A glutamate on one helix of the target, a NIL domain-containing protein, faces the CDR2 loop of a nanobody, while CDR3 lies against neighbouring helices and loops. All structures and effects here are computed, with each predicted complex judged at its interface, and none is measured.

Target: MVLNIVKNNQEVSDIAGCVKEVFGNSDVSVKKDYGISVDIAVIGENGLHSLEGLKELESYFNDYDIRIW

Starting nanobody: EVQLLESGGGLVQAGDSLRLSCAASGRTSSIKIMGWFRQAPGKEREFVAAIGWRSGSTYYADSVKGRFTISRDNAKNTVYLQMNSLKPEDTAIYYCAALVSPPYSKFRNPGYYDYWGQGTQVTVSS

Modelled complex:
């Protein structure tokens, strides 16, 4: 799964850390920094756990700041 | 309903080390991020360090990187700030804070933290 997250003046390492708080059992890595947003790869999640994780992730960021590839 | 109690502050010389502790009690299961902030006289409260409660990921202000280390003991609901190579510029009241309410990614901004300790004074003389 690849997440696109709007940075909102946050550091990329902070954003990746927040993704790790939600998907701690997965391999979380920065794929590409676009300046205003960043792609974060999350490897090792299944579909059901990914949906629960995405809902939890909305509590870290605003709903409109997260997109899925 | 989270209570935070800091300890370990004091007067030290430049180059010395101190370890601050922050004991959390109450509804600690709701905590997402724990942070340390500091405030010098006449200045705004500034971010020092934070730790993700679940992952243990650590975050630092640039001014303290390499000198300060945040850590936690989940069995004791306690967070530590190890401060090495202290400078007079580190003189401040240090506050522990708990982030419980969304959005949790705003952990460098003191305005997003829900619970605060009373603070502990750290004074570094030259």
């Amino acid at each position: 799964m690849v997440l696109n997250i709007v940075k909102n003046n946050q550091e990329v390492s902070d954003i990746a850390g927040c993704v790790k708080e939600v998907f701690g059992n997965s391999d979380v890595s920065v794929k590409k920094d676009y300046g205003i947003s960043v792609d974060i790869a999350v490897i090792g999640e299944n579909g059901l756990h990914s949906l629960e994780g995405l809902k939890e992730l909305e509590s870290y960021f605003n709903d409109y700041d997260i997109r899925i590839w | 309903e989270v209570q935070l109690l800091e300890s370990g502050g004091g007067l030290v010389q430049a180059g010395d080390s101190l370890r601050l502790s922050c004991a959390a009690s109450g509804r600690t299961s709701s905590i997402k991020i724990m942070g340390w902030f500091r405030q010098a006289p006449g200045k705004e409260r500034e971010f020092v360090a934070a730790i993700g409660w679940r992952s243990g990921s650590t975050y630092y202000a640039d001014s303290v990187k390499g000198r300060f280390t945040i850590s936690r003991d989940n069995a004791k609901n306690t967070v530590y700030l190890q401060m090495n190579s202290l400078k007079p510029e580190d003189t401040a009241i240090y506050y522990c804070a708990a982030l419980v309410s969304p959005p949790y990614s705003k952990f460098r901004n003191p305005g997003y933290y829900d619970y605060w300790g009373q603070g502990t004074q750290v004074t570094v003389s030259s």

Numbering is sequential along each chain. Every substitution is in the nanobody and is made on the parent, the best design so far.

## Step 1: CDR2 and CDR3

Problem: What does Ser57Gly+Arg108Ala do?

Solution: The pair is predicted to be very harmful. Ser57 only grazes the target, whereas Arg108 forms salt bridges with target Glu11 and Asp14. No reliable complex emerges. The lost charge is a likely cause, but this step cannot separate the substitutions.

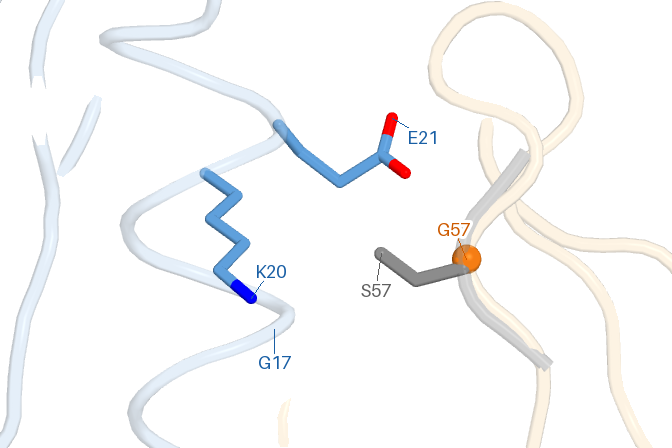
Ser57Gly, laid onto the parent's pose near Gly17, Lys20 and Glu21, with the old side chain gray, the new residue orange and the target blue. Throughout, dashed lines are the polar contacts of just the one model drawn; the description keeps to bonds found in a majority of the models.

## Step 2: Position 104

Problem: How does Tyr104Pro in CDR3 fare?

Solution: It is predicted to be harmful. Tyr104 rests on target Ser59 and Tyr60 and makes a backbone hydrogen bond with Ser59. Proline keeps only the Tyr60 packing, plausibly because it lacks both the aromatic ring and a backbone NH. New packing of nanobody Lys32 on Tyr60 does not compensate.

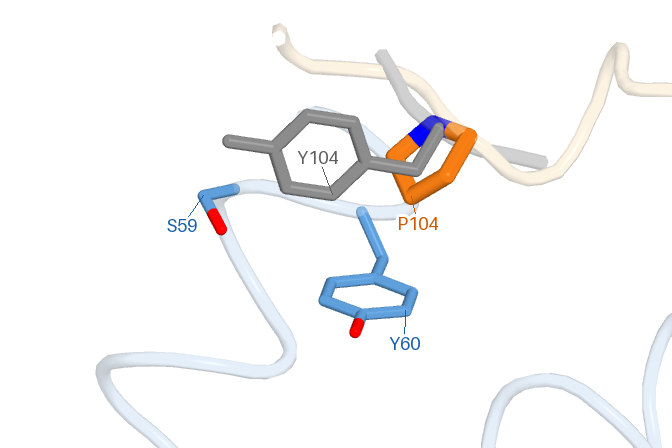
Tyr104Pro beside target Ser59 and Tyr60.

## Step 3: Position 104

Problem: And Tyr104Trp?

Solution: The prediction is that tryptophan is very harmful. The model finds no dependable placement for the nanobody. The larger ring system may not fit where tyrosine lies against target Ser59 and Tyr60.

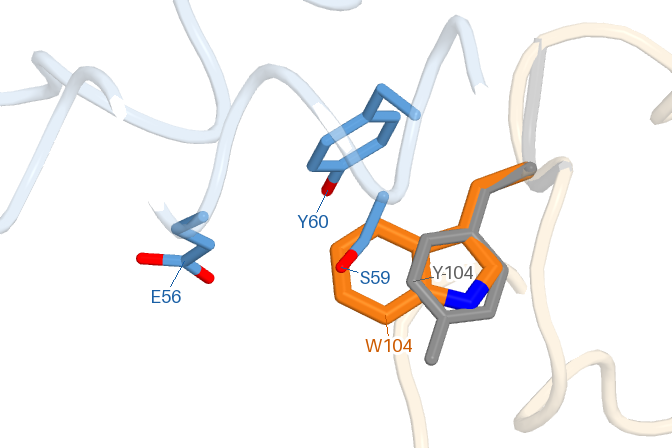
Tyr104Trp near target Glu56, Ser59 and Tyr60.

## Step 4: Position 102

Problem: What follows from Pro102Ile in CDR3?

Solution: This is predicted to be highly harmful. Pro102 sits against target Ser59, and with isoleucine the docking becomes uncertain. Branching close to the backbone may suit this spot poorly, though the contacts do not settle it.

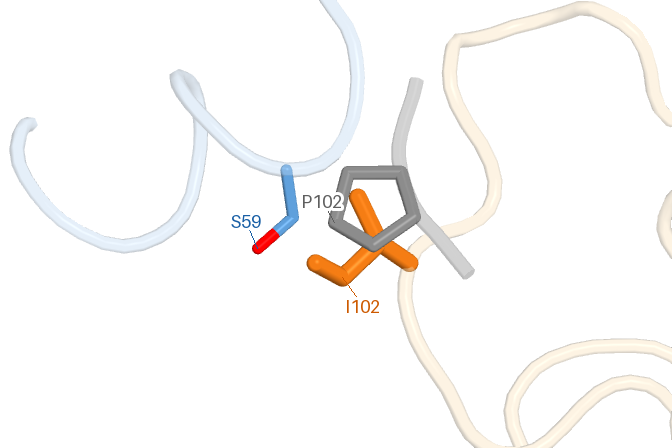
Pro102Ile next to target Ser59.

## Step 5: Position 108

Problem: What is the effect of Arg108Lys?

Solution: A very harmful effect is predicted, with no credible pose. Lysine keeps the positive charge, so pairing with target Glu11 and Asp14 probably also depends on arginine's reach and broad guanidinium group.

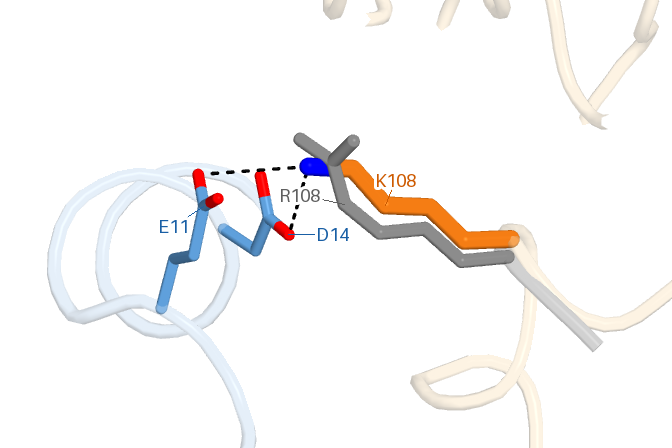
Arg108Lys facing target Glu11 and Asp14.

## Step 6: Position 107

Problem: How does Phe107Tyr in CDR3 compare with the parent?

Solution: It is predicted to be severely harmful. Phe107 lies against target Asp14 and Cys18, and the variant has no trustworthy pose. The added hydroxyl may lack room or a hydrogen-bond partner.

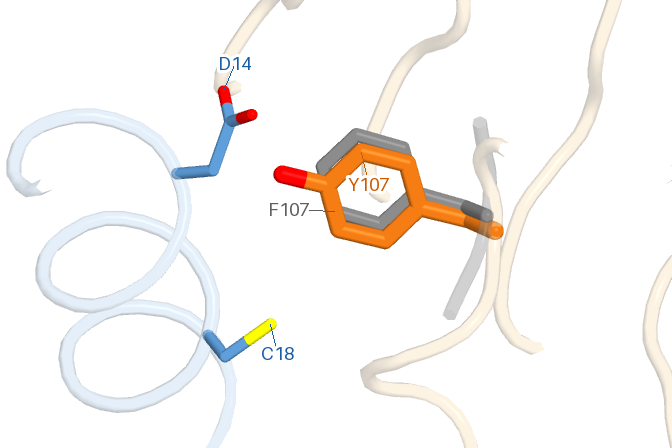
Phe107Tyr beside target Asp14 and Cys18.

## Step 7: CDR2 and CDR3

Problem: What does Ser57Gly+Arg108Phe do?

Solution: Together they are predicted to be very harmful, leaving no reliable complex. Phenylalanine cannot form salt bridges with target Glu11 and Asp14. Since even lysine fails here, losing arginine could suffice, although Gly57 is never tested alone.

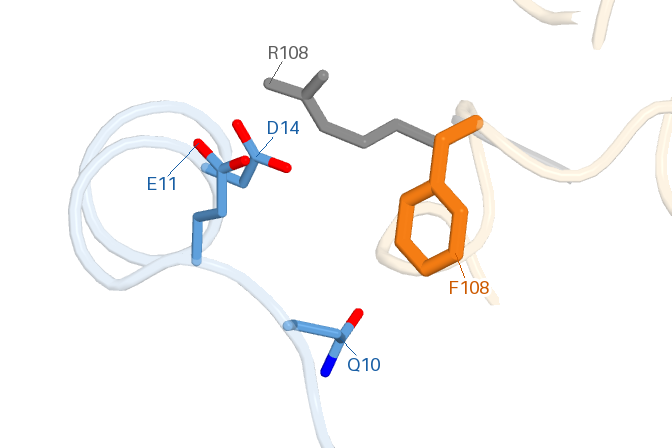
Arg108Phe, laid onto the parent's pose near target Gln10, Glu11 and Asp14.

## Step 8: Positions 103 and 105

Problem: What comes of Pro103Ile+Ser105Gly in CDR3?

Solution: The combination is predicted to be highly harmful. Pro103 makes little contact, but Ser105 hydrogen-bonds to target Gln10 and the Tyr60 backbone and rests on Phe61. The variant cannot be placed with confidence. The missing hydroxyl, a looser loop or both could be responsible.

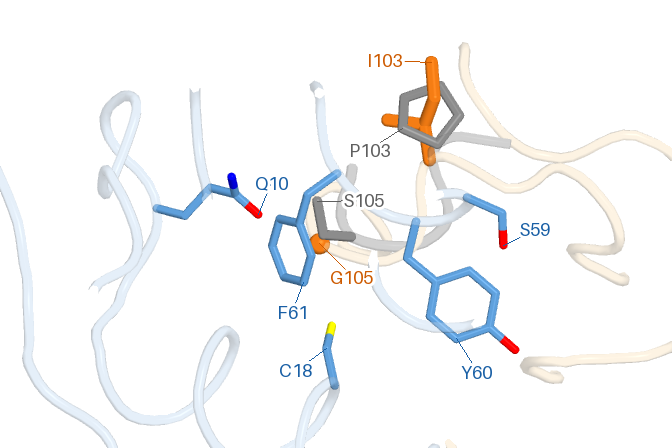
Pro103Ile+Ser105Gly near target Gln10, Ser59, Tyr60 and Phe61.

## Step 9: Position 55

Problem: How does Ser55Asn in CDR2 fare?

Solution: It is predicted to be helpful, and the variant becomes the parent. Ser55 packs on target Lys20 and Glu21 and hydrogen-bonds to Glu21. Asparagine keeps the backbone bond to Glu21, bonds to that residue's own backbone, and packs on Glu21 and Gly24. The backbones of nanobody Trp53 and Gly56 now bond to Glu21 too, and Ser57 bonds to the target's Gly17 backbone. This richer network seems to outweigh some contacts lost by nanobody Arg54 and Phe107.

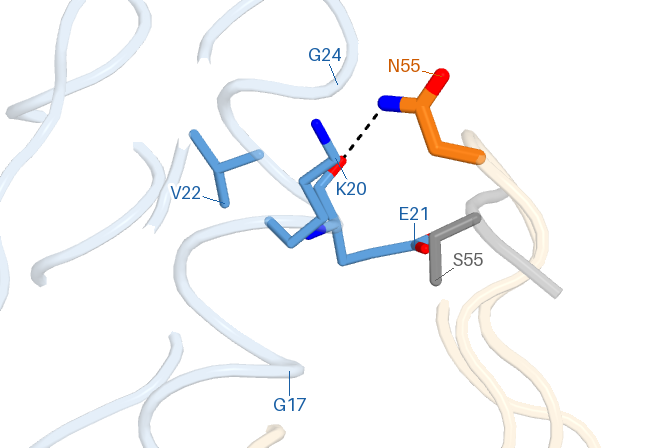
Ser55Asn among target Gly17, Lys20, Glu21, Val22 and Gly24.

## Step 10: Position 102

Problem: What does Pro102Lys do?

Solution: It is predicted to be harmless but no improvement, so the parent stays. Lysine keeps the packing on target Ser59 and adds a hydrogen bond to it, while nanobody Arg54 loses a salt bridge with target Glu56. These may cancel. Evidently proline itself is not required here.

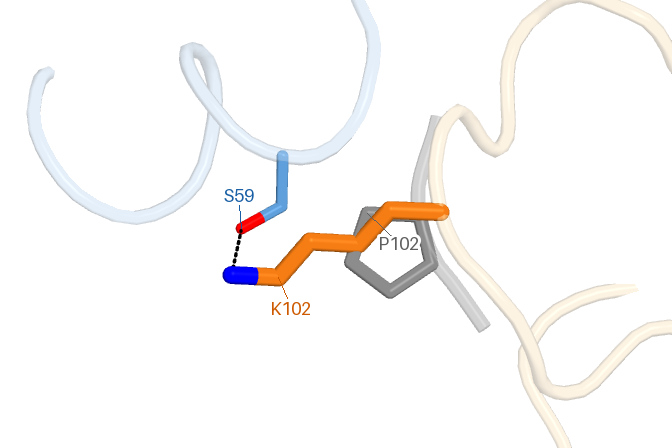
Pro102Lys next to target Ser59.

## Step 11: CDR2 and CDR3

Problem: What about Ser57Thr+Pro102Lys?

Solution: The pair is predicted to be helpful, and both are carried forward. Threonine keeps serine's bonds to target Glu21, exchanges a bond to the Gly17 backbone for one to the Glu21 backbone, and adds packing on Gly17. Lys102 rests on target Ser59, and the Arg54 bridge to target Glu56 is again lost. As Pro102Lys alone is neutral, the gain probably comes from threonine, which adds a methyl while keeping the hydroxyl.

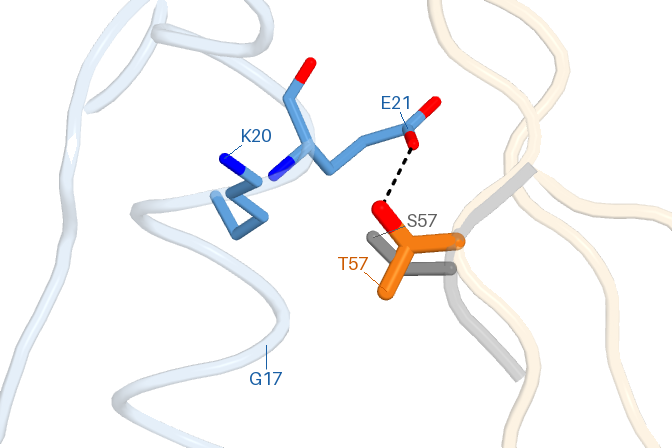
Ser57Thr beside target Gly17, Lys20 and Glu21.

## Step 12: Position 106

Problem: What is the effect of Lys106Phe in CDR3?

Solution: A helpful effect is predicted, and Phe106 joins the parent. Lysine hydrogen-bonds to the backbone of target Asn8 and packs on Gln10. Phenylalanine gives up that bond but spreads over Asn8, Gln10 and Asn62. These polar loop residues have flat amide groups, which may explain why a ring suits them.

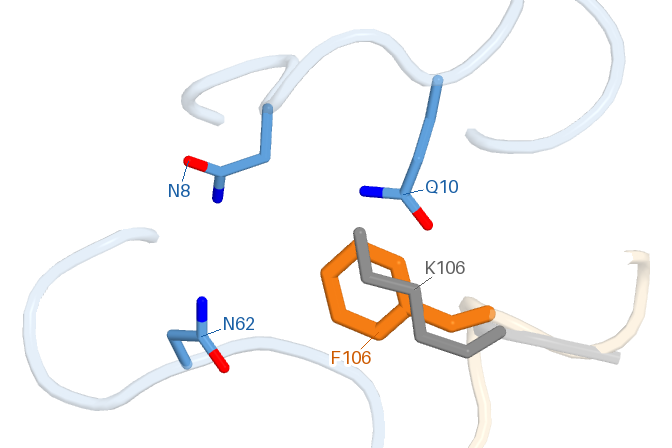
Lys106Phe among target Asn8, Gln10 and Asn62.

## Step 13: Position 52

Problem: How does Gly52Arg in CDR2 fare?

Solution: Arginine is predicted to be very harmful. Gly52 only brushes target Glu21, and the variant yields no convincing complex. Despite the attractive charge, a long side chain probably crowds the loop around that glutamate.

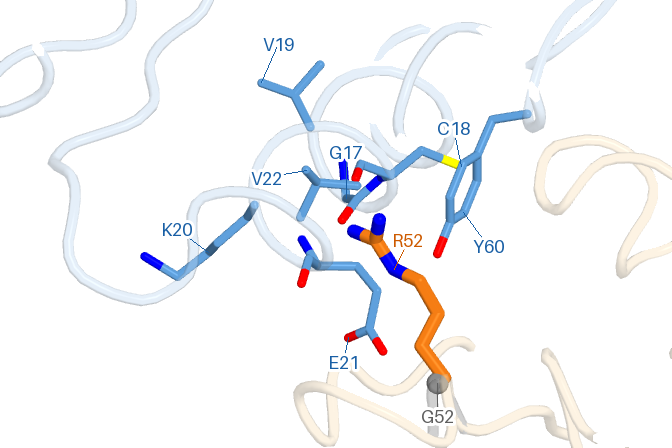
Gly52Arg, laid onto the parent's pose near target Gly17, Cys18, Glu21, Val22 and Tyr60.

## Step 14: Position 59

Problem: What follows from Tyr59Arg in CDR2?

Solution: This is predicted to be severely harmful, with no dependable pose. Nanobody Tyr59 lies on target Asp14 and Gly17 and hydrogen-bonds to the backbone of Gly17 and Cys18. Flexible arginine presumably cannot reproduce that flat fit against the helix.

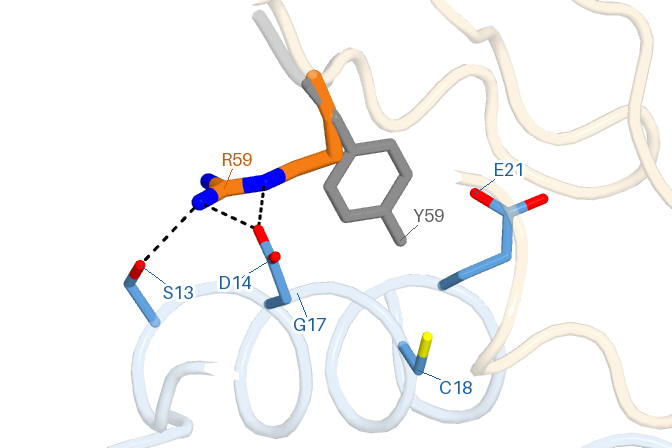
Tyr59Arg near target Asp14, Gly17, Cys18 and Glu21.

## Step 15: Position 104

Problem: What does Tyr104Ser do?

Solution: It is predicted to be very harmful. Serine retains the backbone bonds with target Ser59 and Tyr60 and adds a bond to Ser59, but no longer packs on it. Nanobody Arg54, Tyr59 and Ser105 also lose packing, though Phe107 regains target Cys18. Taken with proline and tryptophan, this suggests that a ring of tyrosine's size matters.

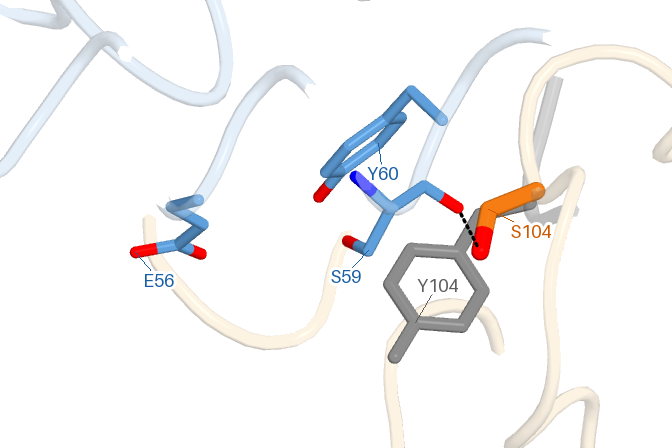
Tyr104Ser near target Glu56, Ser59 and Tyr60.

## Step 16: Positions 52 and 59

Problem: What comes of Gly52Arg+Tyr59Arg?

Solution: The pair is predicted to be highly harmful. The nanobody shifts, with Arg52 forming a salt bridge to target Glu56 and Arg59 one to Glu21. Meanwhile nanobody Trp53 and Arg54 lose their backbone bonds to Glu21, and Lys32 loses its bridge to Glu56. The new charge pairs apparently cannot replace the original fit.

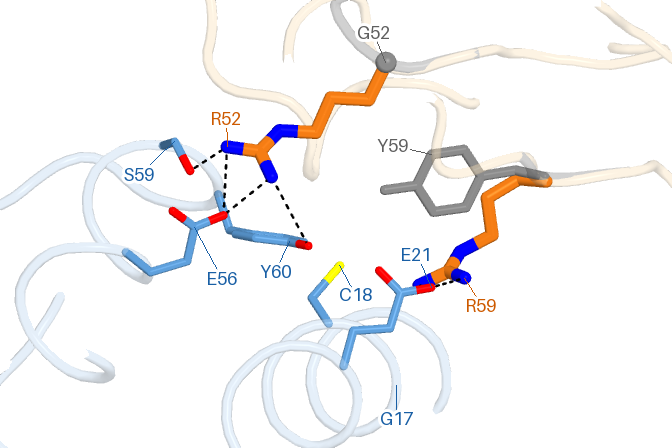
Gly52Arg+Tyr59Arg, with the parent laid onto the new pose, near target Gly17, Glu21, Glu56, Ser59 and Tyr60.

## Step 17: Position 106

Problem: How does Phe106Pro fare?

Solution: Proline is predicted to be very harmful. Where phenylalanine covers target Asn8, Gln10 and Asn62, it only skims Gln10. Nanobody Tyr104 and Lys32 gain some packing, but Arg54 loses contacts with target Glu21 and Val22. Lost surface and a constrained backbone probably both contribute.

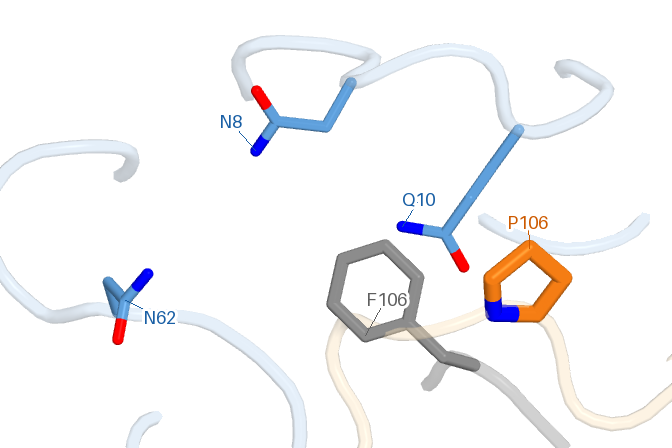
Phe106Pro near target Asn8, Gln10 and Asn62.

## What the target wants

The best design, from step 12, carries Ser55Asn+Ser57Thr+Pro102Lys+Lys106Phe. It is predicted to be far better than the start, and its interface is modelled with confidence.

Final nanobody: EVQLLESGGGLVQAGDSLRLSCAASGRTSSIKIMGWFRQAPGKEREFVAAIGWRNGTTYYADSVKGRFTISRDNAKNTVYLQMNSLKPEDTAIYYCAALVSKPYSFFRNPGYYDYWGQGTQVTVSS

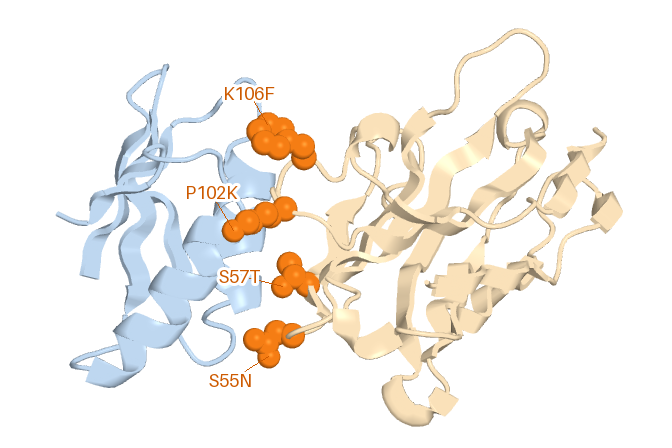
The final complex, with the target pale blue, the nanobody pale orange and the changed side chains as orange spheres.

The predictions favor a CDR2 that surrounds target Glu21 with backbone hydrogen bonds from residues 53 to 57, supported by compact polar Asn55 and Thr57. They also favor glycine at nanobody position 52 and tyrosine at 59, flat against the target helix.

In CDR3, they favor Tyr104 on target Ser59 and Tyr60, Phe106 over Asn8, Gln10 and Asn62, Phe107 against Asp14, and Arg108 paired with Glu11 and Asp14. Ser105 looks worth keeping for its hydrogen bonds, though it is never changed alone. Position 102 accepts proline or lysine.

The predictions argue against arginine at 52 or 59, isoleucine at 102, proline at 104 or 106, and serine at 104. Even the conservative Tyr104Trp, Phe107Tyr and Arg108Lys fare poorly, suggesting that this site needs the right shape as well as the right chemistry.